An antibody Fv against glia maturation factor

The surface of glia maturation factor covered by this antibody consisted of a helix near the C-terminus, the end of the chain, and neighbouring strands and loops. It presented a mixture of charged and aromatic side chains.

Target sequence: MGFHHNISPEELKMELPERQPRFVVYSYKYVHDDGRVSYPLCFIFSSPVGCKPEQQMMYAGSKNRLVQTAELTKVFEIRTTDDLTEAWLQEKLSFFR

Starting antibody: VH: EVQLQQSGAELVKAGASVKLSCPASGLSSSKAFSHWVKQRPEQGLEWIGRIFPKDGDTKFDPKFQGKATITADTSSNTAYLQLSSLTSEDTAVYYCARLANNGQIYWGQGTTLTVSS VL: DIQMTQSSSSFSVSLGDRVTITCKATEDINGYLAWYQQKPGSAPRLLISGADRLRTGVPSRFSGSGSGKDYTLSITSLQTEDVATYYCQQFEDTPYTFGGGTKLEIK

Structure prediction before any mutation:
């Protein structure tokens, strides 16, 4: 798992393996309509469809434990790294408003 | 006040194309997602796809790839749905829906498309 | 793709009833679910977002709950204006599929 700061969602996508599961901690710069800036902390579970089944099971169990233990509120899942875009992240974040 | 005023009803021949529009006001022109939804007579709702106007990123239900094109014009705060190679299966009401950054979803009144042979 | 199933296509209900409409996903959708009301000739109206967040202007007799794959919309003390078709839609992953709808009818 890695912490990512000061990069775009598209840059983050380029750092993710296409065939291995990853937990990502990402500080996303969110610019509100009134010009305010906030940095929501996003936990991204990437489990691409090409991953080995045993890795997927191990990561699914680890995800559930981590979410519970750390009381995470902004947990997002993707099944292909191509889906990790600013559009996707903006869409997901809107549901916490 | 948010308003979506979809373009008027269309009667179009099979084999042709049509472009439906959804001008909006009271919403961010770049950050409010535009979704399109199909509803055949007396049937349920089908999600077609959506666009993020800021960068033009689109997603579609695979059933509509090759059939539907979604575009947006941020200067006029308008989203478009183009349908090609029309058949009787495309006869439906088409709704636009805008997802705002506050989690609200605003719906247009729908555009009735009738495809004639 | 994630499929959404509403187990009942219709209910016959009486005024004042408590009504529960269910929606089941084929995959965990992590609360990314919306509920809509649609009356004949009208666009859908968003009632609930994020599985349990009642939208402004929606009567407090509506509520949503659920997690994982299983979600419910509840209406307490049913009113005549609640006669409509109700849809769920998931927003976890594209395509953002709808349930098949549940129509409420007064007996």
């Amino acid at each position: 798992m890695g912490f990512h700061h000061n990069i775009s969602p598209e840059e983050l996508k380029m750092e993710l393996p296409e065939r291995q599961p990853r937990f990502v901690v990402y500080s996303y710069k969110y610019v509100h309509d009134d010009g305010r800036v906030s940095y929501p902390l996003c936990f991204i579970f990437s489990s691409p469809v090409g991953c080995k089944p045993e890795q997927q099971m191990m990561y699914a169990g680890s995800k559930n434990r981590l979410v519970q233990t750390a009381e995470l509120t902004k947990v997002f899942e993707i099944r292909t790294t191509d889906d990790l875009t600013e559009a996707w992240l903006q869409e997901k974040l809107s549901f916490f408003r | 006040e948010v308003q979506l005023q979809q373009s008027g009803a269309e009667l179009v021949k099979a084999g042709a194309s049509v472009k439906l529009s959804c001008p909006a006001s009271g919403l961010s022109s770049s950050k409010a997602f535009s979704h399109w939804v199909k509803q055949r007579p007396e049937q349920g709702l089908e999600w077609i796809g959506r666009i993020f106007p800021k960068d033009g990123d689109t997603k579609f239900d695979p059933k509509f790839q090759g059939k539907a094109t979604i575009t947006a014009d941020t200067s006029s705060n308008t989203a478009y749905l183009q349908l090609s190679s029309l058949t009787s299966e495309d006869t439906a009401v088409y709704y636009c829906a805008r997802l705002a950054n506050n989690g609200q979803i605003y719906w247009g009144q729908g555009t009735t498309l009738t495809v004639s042979s | 793709d994630i499929q959404m199933t509403q187990s009942s296509s219709s209910f016959s209900v009486s005024l004042g009833d408590r009504v529960t409409i269910t929606c089941k996903a084929t995959e965990d959708i992590n609360g990314y679910l919306a509920w809509y009301q649609q009356k004949p000739g009208s666009a859908p109206r968003l009632l609930i977002s994020g599985a349990d967040r009642l939208r402004t202007g929606v009567p407090s007799r509506f509520s949503g709950s659920g997690s994982g794959k299983d979600y419910t919309l509840s209406i307490t003390s049913l009113q005549t204006e609640d006669v409509a078709t109700y849809y769920c839609q998931q927003f976890e992953d594209t395509p953002y599929t709808f349930g098949g709808g549940t129509k409420l009818e007064i007996k």

All structures and outcomes here were computed, and experiments might show different effects on binding. Numbering is sequential along each chain rather than by an antibody convention. Antibody residues are marked heavy or light, and all others belong to the target. Each variant was compared with the template, the best design up to that point.

The first variant changed heavy Arg50 to Tyr, at a CDR-H2 position that formed a salt bridge with the helix residue Glu91. It came out far behind in the prediction. No reliable binding pose emerged, which suggested that a neutral phenol could not replace the positive charge facing this carboxylate.

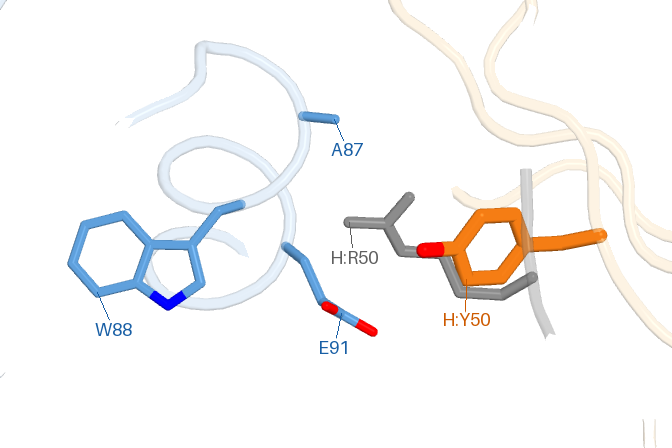
Heavy Arg50 to Tyr near Ala87, Trp88 and Glu91, with the old side chain gray, the new one orange and target residues blue. Only one of the repeated predictions is pictured each time, with dashes for its possible hydrogen bonds; the text counts only contacts that most of the models share.

In CDR-L1, light Tyr32 lay against Phe76, Lys92, Phe95 and Phe96, and was changed to Val. The predicted effect was negative, and the model could not place the antibody with confidence. Valine was probably too short to cover this broad, largely aromatic patch.

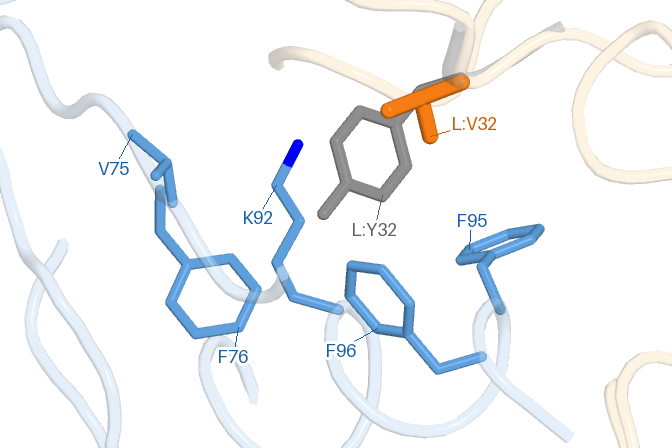
Light Tyr32 to Val, overlaid on the template pose, with Val75, Phe76, Lys92, Phe95 and Phe96.

Light Arg53 to Asn altered a CDR-L2 residue that rested on Phe96 and hydrogen-bonded to its backbone. This variant came out behind in the prediction. The asparagine found no lasting partner, presumably for lack of reach. Heavy His35 also lost its bond to Glu91, and heavy Leu99 its packing on Glu91 and Phe95.

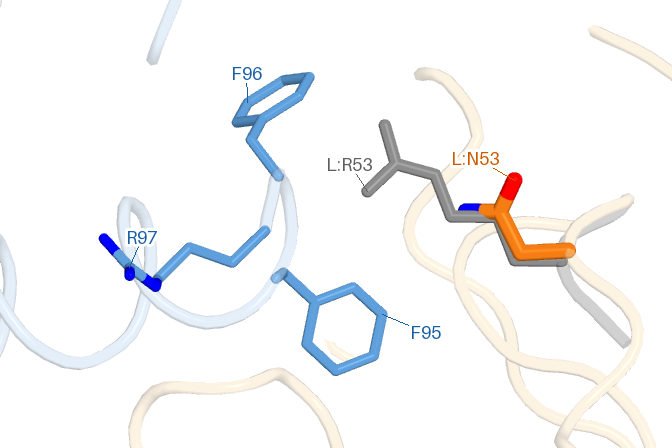
Light Arg53 to Asn beside Phe95, Phe96 and Arg97.

Heavy Asn101 in CDR-H3, which hydrogen-bonded to the loop residue Asp33, was replaced by Arg. The predicted effect was positive, and the variant became the template. The arginine formed a salt bridge with Asp33, lay against Tyr30, and hydrogen-bonded to both Tyr30 and the Val31 backbone. Its length and charge apparently let one side chain engage the acidic loop and the adjoining strand together. Nearby, light Ser49 gained contact with Phe95 as heavy Leu99 lost it.

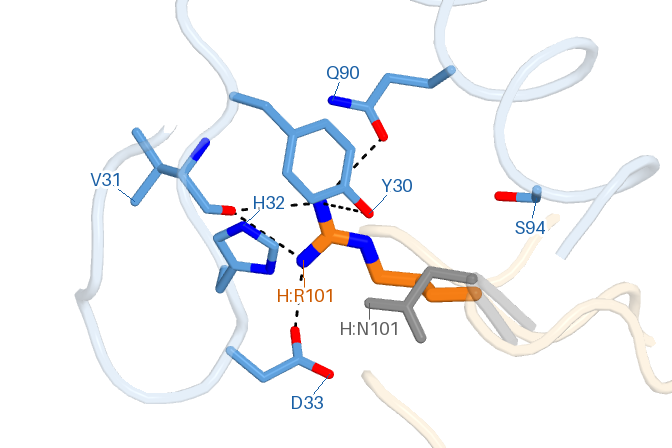
Heavy Asn101 to Arg with Tyr30, Val31, His32 and Asp33.

The next substitution, heavy Arg101 to His, acted on those same contacts with Tyr30, Val31 and Asp33. The prediction put it far behind. Histidine only grazed Tyr30, Asp33, Ser94 and Arg97. Shorter than arginine and mostly uncharged, it seemed unable to sustain either the salt bridge or the hydrogen bonds.

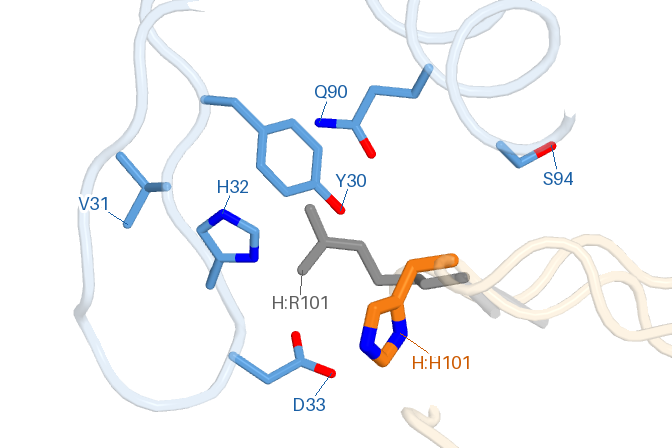
Heavy Arg101 to His with Tyr30, Val31, His32 and Asp33.

Light Ser49, a framework residue touching Phe95, was changed to Asp. The predicted effect was negative. The aspartate made only a glancing contact with Arg97, and although some CDR-H3 contacts were gained, the bonds from heavy His35 to Glu91 and heavy Lys59 to Asp83 disappeared. A carboxylate, costly to strip of water, was probably a poor neighbour for the phenyl ring.

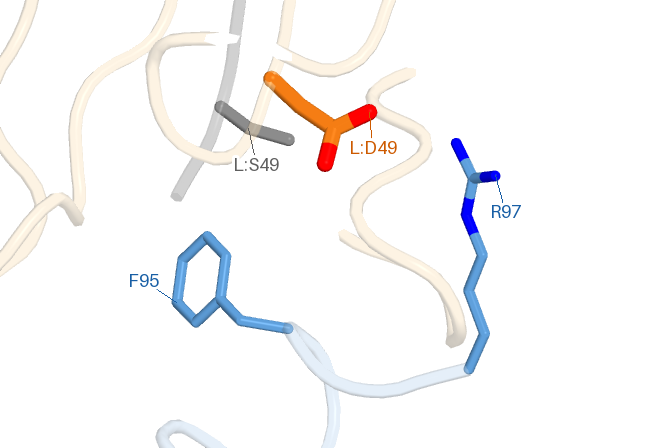
Light Ser49 to Asp near Phe95 and Arg97.

Heavy Gly103 to Arg added a side chain where CDR-H3 made a backbone-to-backbone hydrogen bond with Ser94. The variant came out far behind in the prediction and had no dependable pose. So close an approach of the main chains may have left no room for a side chain.

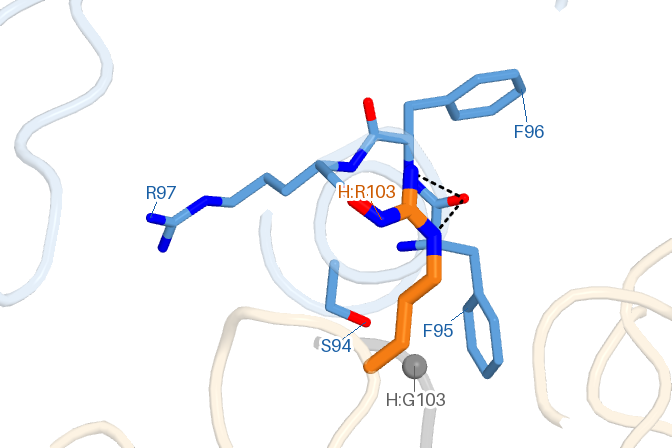
Heavy Gly103 to Arg with Ser94, Phe95, Phe96 and Arg97.

Light Arg53, still bonded to the Phe96 backbone, was then changed to Tyr. The predicted effect was strongly negative, with no well-defined complex. As with asparagine, the likely deficit was the long, flexible, positively charged donor that suited the end of the target chain.

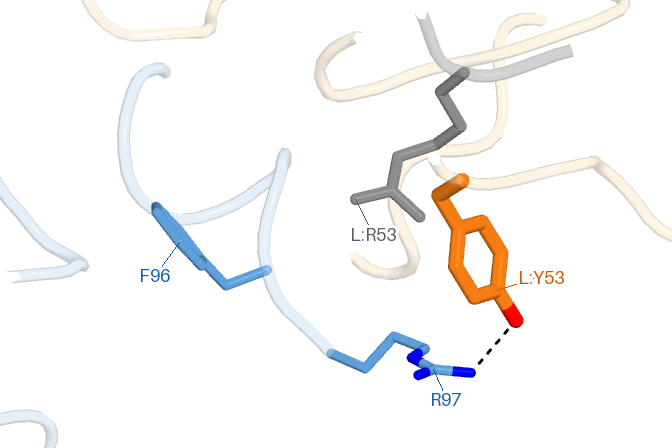
Light Arg53 to Tyr beside Phe96 and Arg97.

Also in CDR-L2, light Arg55 hydrogen-bonded to the backbone of the terminal residue, Arg97, and was replaced by Ala. This variant fell far behind in the prediction, and its placement on the target was uncertain. A methyl group could offer no such bond, so the arginine may have helped to secure the C-terminus.

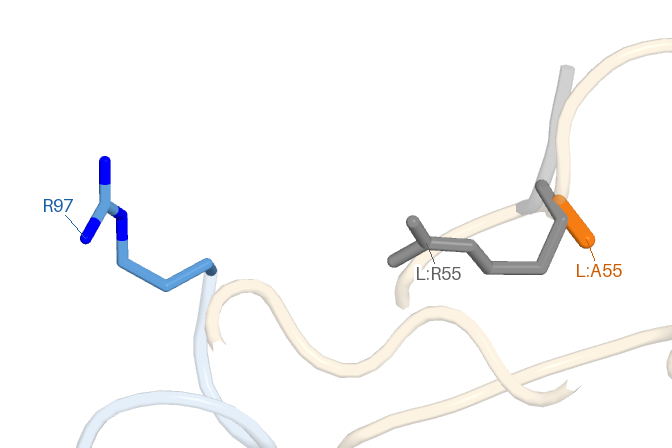
Light Arg55 to Ala, overlaid on the template pose, with Arg97.

Light Tyr32 to Trp enlarged the ring that packed against Lys92, Phe95 and Phe96. It came out ahead in the prediction and was carried forward as the template. Tryptophan kept those contacts, extended to Val75 and Phe76, and hydrogen-bonded to the Val75 backbone. Light Asn30 also gained contacts with Lys63 and Val75, and heavy Leu99 returned to Phe95. Together with the valine result, this suggested that the patch rewarded a broad aromatic face, with the indole NH supplying a polar anchor.

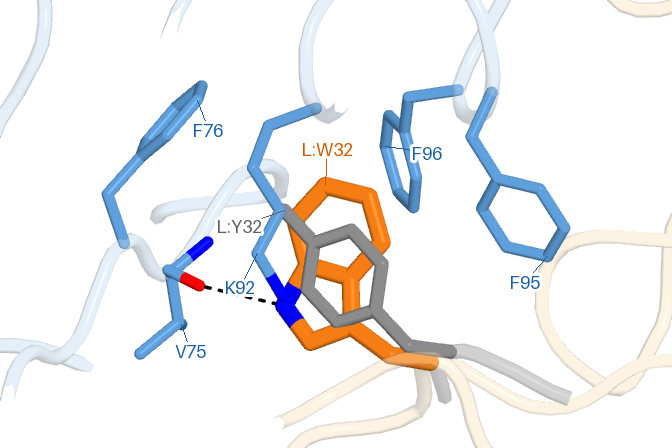
Light Tyr32 to Trp with Val75, Phe76, Lys92, Phe95 and Phe96.

Light Arg53 to Tyr was tested on this new template, in which the arginine lay against Arg97 and bonded to the backbones of Phe96 and Arg97. The predicted effect was strongly negative. Tyrosine preserved the packing on Arg97 but neither hydrogen bond, and the salt bridge from heavy Lys59 to Asp83 was lost. Packing alone appeared insufficient here.

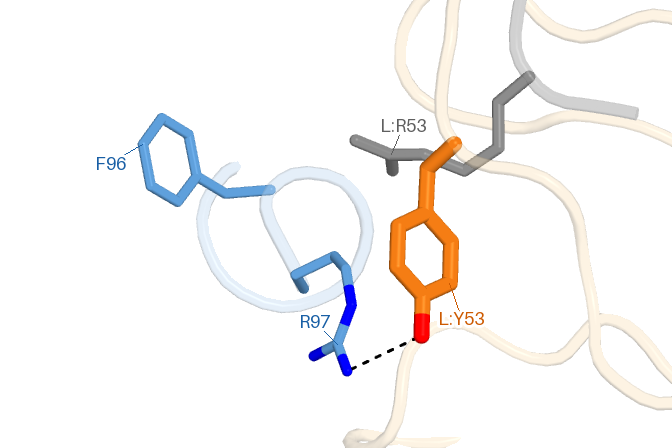
Light Arg53 to Tyr in the light Trp32 background, beside Phe96 and Arg97.

Heavy Leu99 in CDR-H3, packed against Glu91, Ser94 and Phe95, was changed to Phe. The prediction placed this variant far behind. The ring retained only Phe95, while the bonds from heavy His35 to Glu91 and heavy Lys59 to Asp83 were lost. Its rigid bulk may have shifted the helix against the heavy chain.

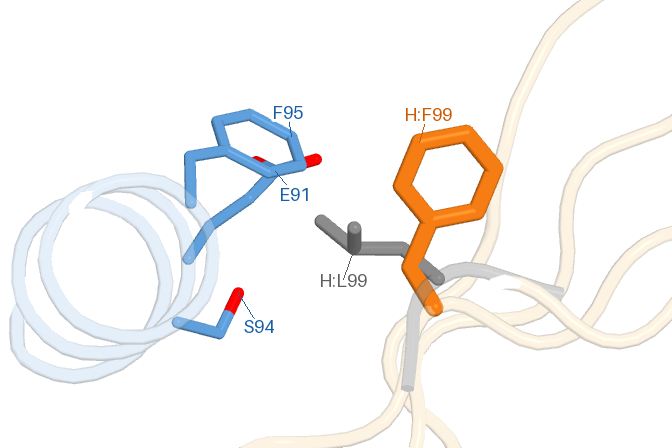
Heavy Leu99 to Phe with Glu91, Ser94 and Phe95.

Heavy Gly103 to Asp placed an acid at the backbone contact with Ser94. The predicted effect was large and negative, and no credible pose was found. Since side chains of opposite charge had fared alike, the likelier cause was crowding, or the loss of a backbone conformation accessible to glycine.

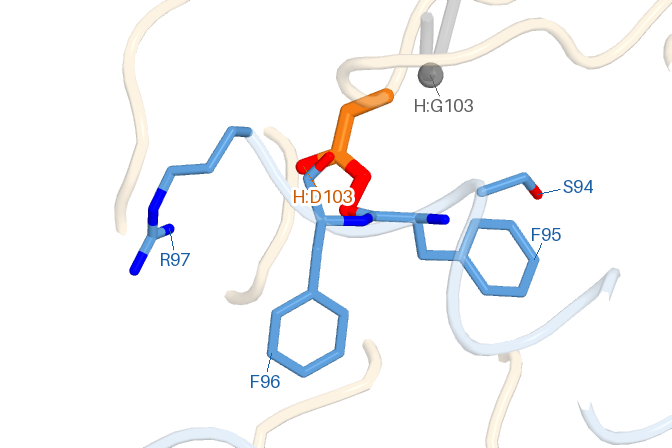
Heavy Gly103 to Asp with Ser94, Phe95, Phe96 and Arg97.

Light Leu33 in CDR-L1, which scarcely reached Phe95, was replaced by Trp. The variant came out about level in the prediction, and the template was kept. Tryptophan was equally remote from Phe95, and light Arg55 lost its bond to Arg97. The position probably contributed little directly to the interface.

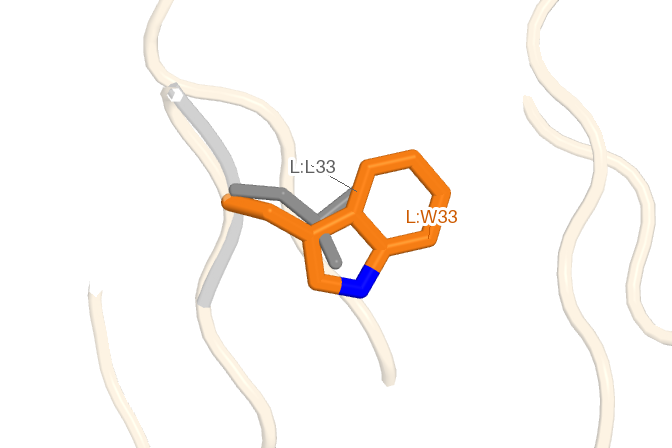
Light Leu33 to Trp, with no target residue near enough to be drawn.

Heavy Leu99 to Ala trimmed the side chain lying against Glu91, Ser94 and Phe95. The predicted effect was negative. Alanine held no persistent contact, and the bonds from heavy His35 to Glu91 and light Arg53 to Arg97 disappeared. With both a larger and a smaller residue disfavored, leucine seemed well matched to the available space.

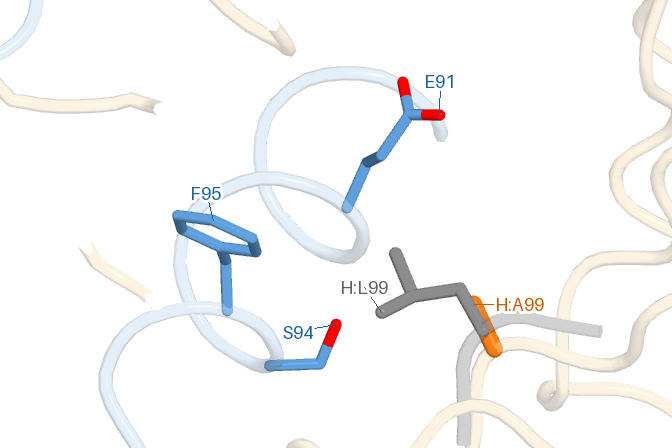
Heavy Leu99 to Ala with Glu91, Ser94 and Phe95.

In CDR-L3, light Phe91 packed on Phe95 and hydrogen-bonded through its backbone to Lys92. It was changed to Ile. This variant came out ahead in the prediction and became the template. Isoleucine kept both interactions, while light Ala34 and light Ser49 ceased to pack on Phe95. The contacts did not explain the gain, although a smaller hydrophobic side chain may have fitted more easily.

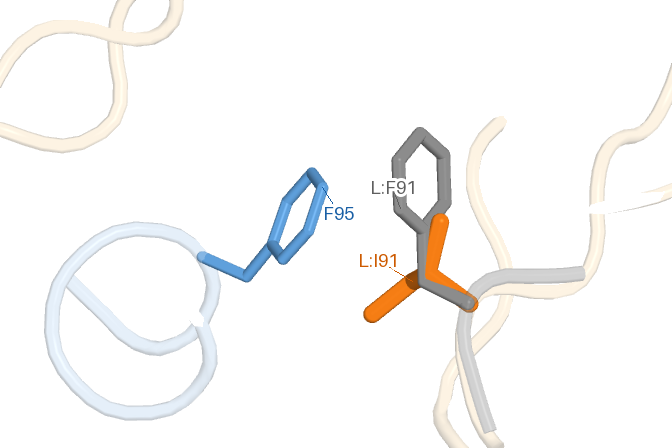
Light Phe91 to Ile beside Phe95.

The best design overall thus combined heavy Asn101 to Arg, light Tyr32 to Trp and light Phe91 to Ile. It came out far ahead of the starting antibody in the prediction, with a confidently modelled interface.

Final antibody: VH: EVQLQQSGAELVKAGASVKLSCPASGLSSSKAFSHWVKQRPEQGLEWIGRIFPKDGDTKFDPKFQGKATITADTSSNTAYLQLSSLTSEDTAVYYCARLARNGQIYWGQGTTLTVSS VL: DIQMTQSSSSFSVSLGDRVTITCKATEDINGWLAWYQQKPGSAPRLLISGADRLRTGVPSRFSGSGSGKDYTLSITSLQTEDVATYYCQQIEDTPYTFGGGTKLEIK

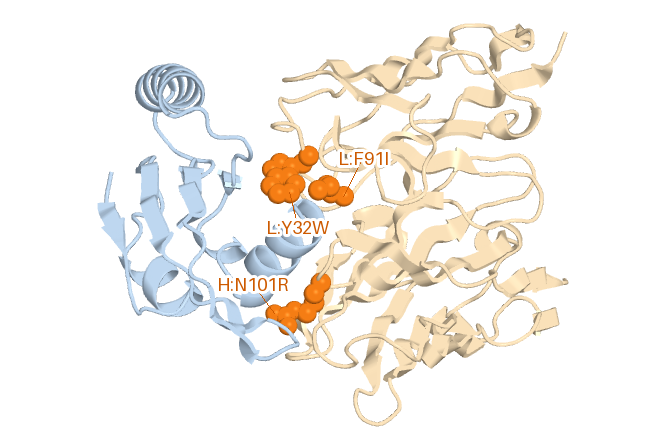
The final complex, with the target pale blue, the antibody pale orange and the substituted side chains as orange spheres.

On this target, the predictions favored a hydrophobic core flanked by arginines. The core covered Phe95 and its neighbours, with a broad aromatic residue at light 32, best tryptophan, and medium-sized aliphatic residues, leucine at heavy 99 and isoleucine at light 91. Arginine was preferred at heavy 50 for Glu91, at heavy 101 for Asp33 and the adjoining strand, and at light 53 and 55 for the C-terminal backbone. Glycine was favored at heavy 103, against Ser94. The changes to avoid, by these predictions, were shorter or aromatic replacements for those arginines, a charged side chain at heavy 103, an acid at light 49, a small residue at light 32, and a marked change of size at heavy 99.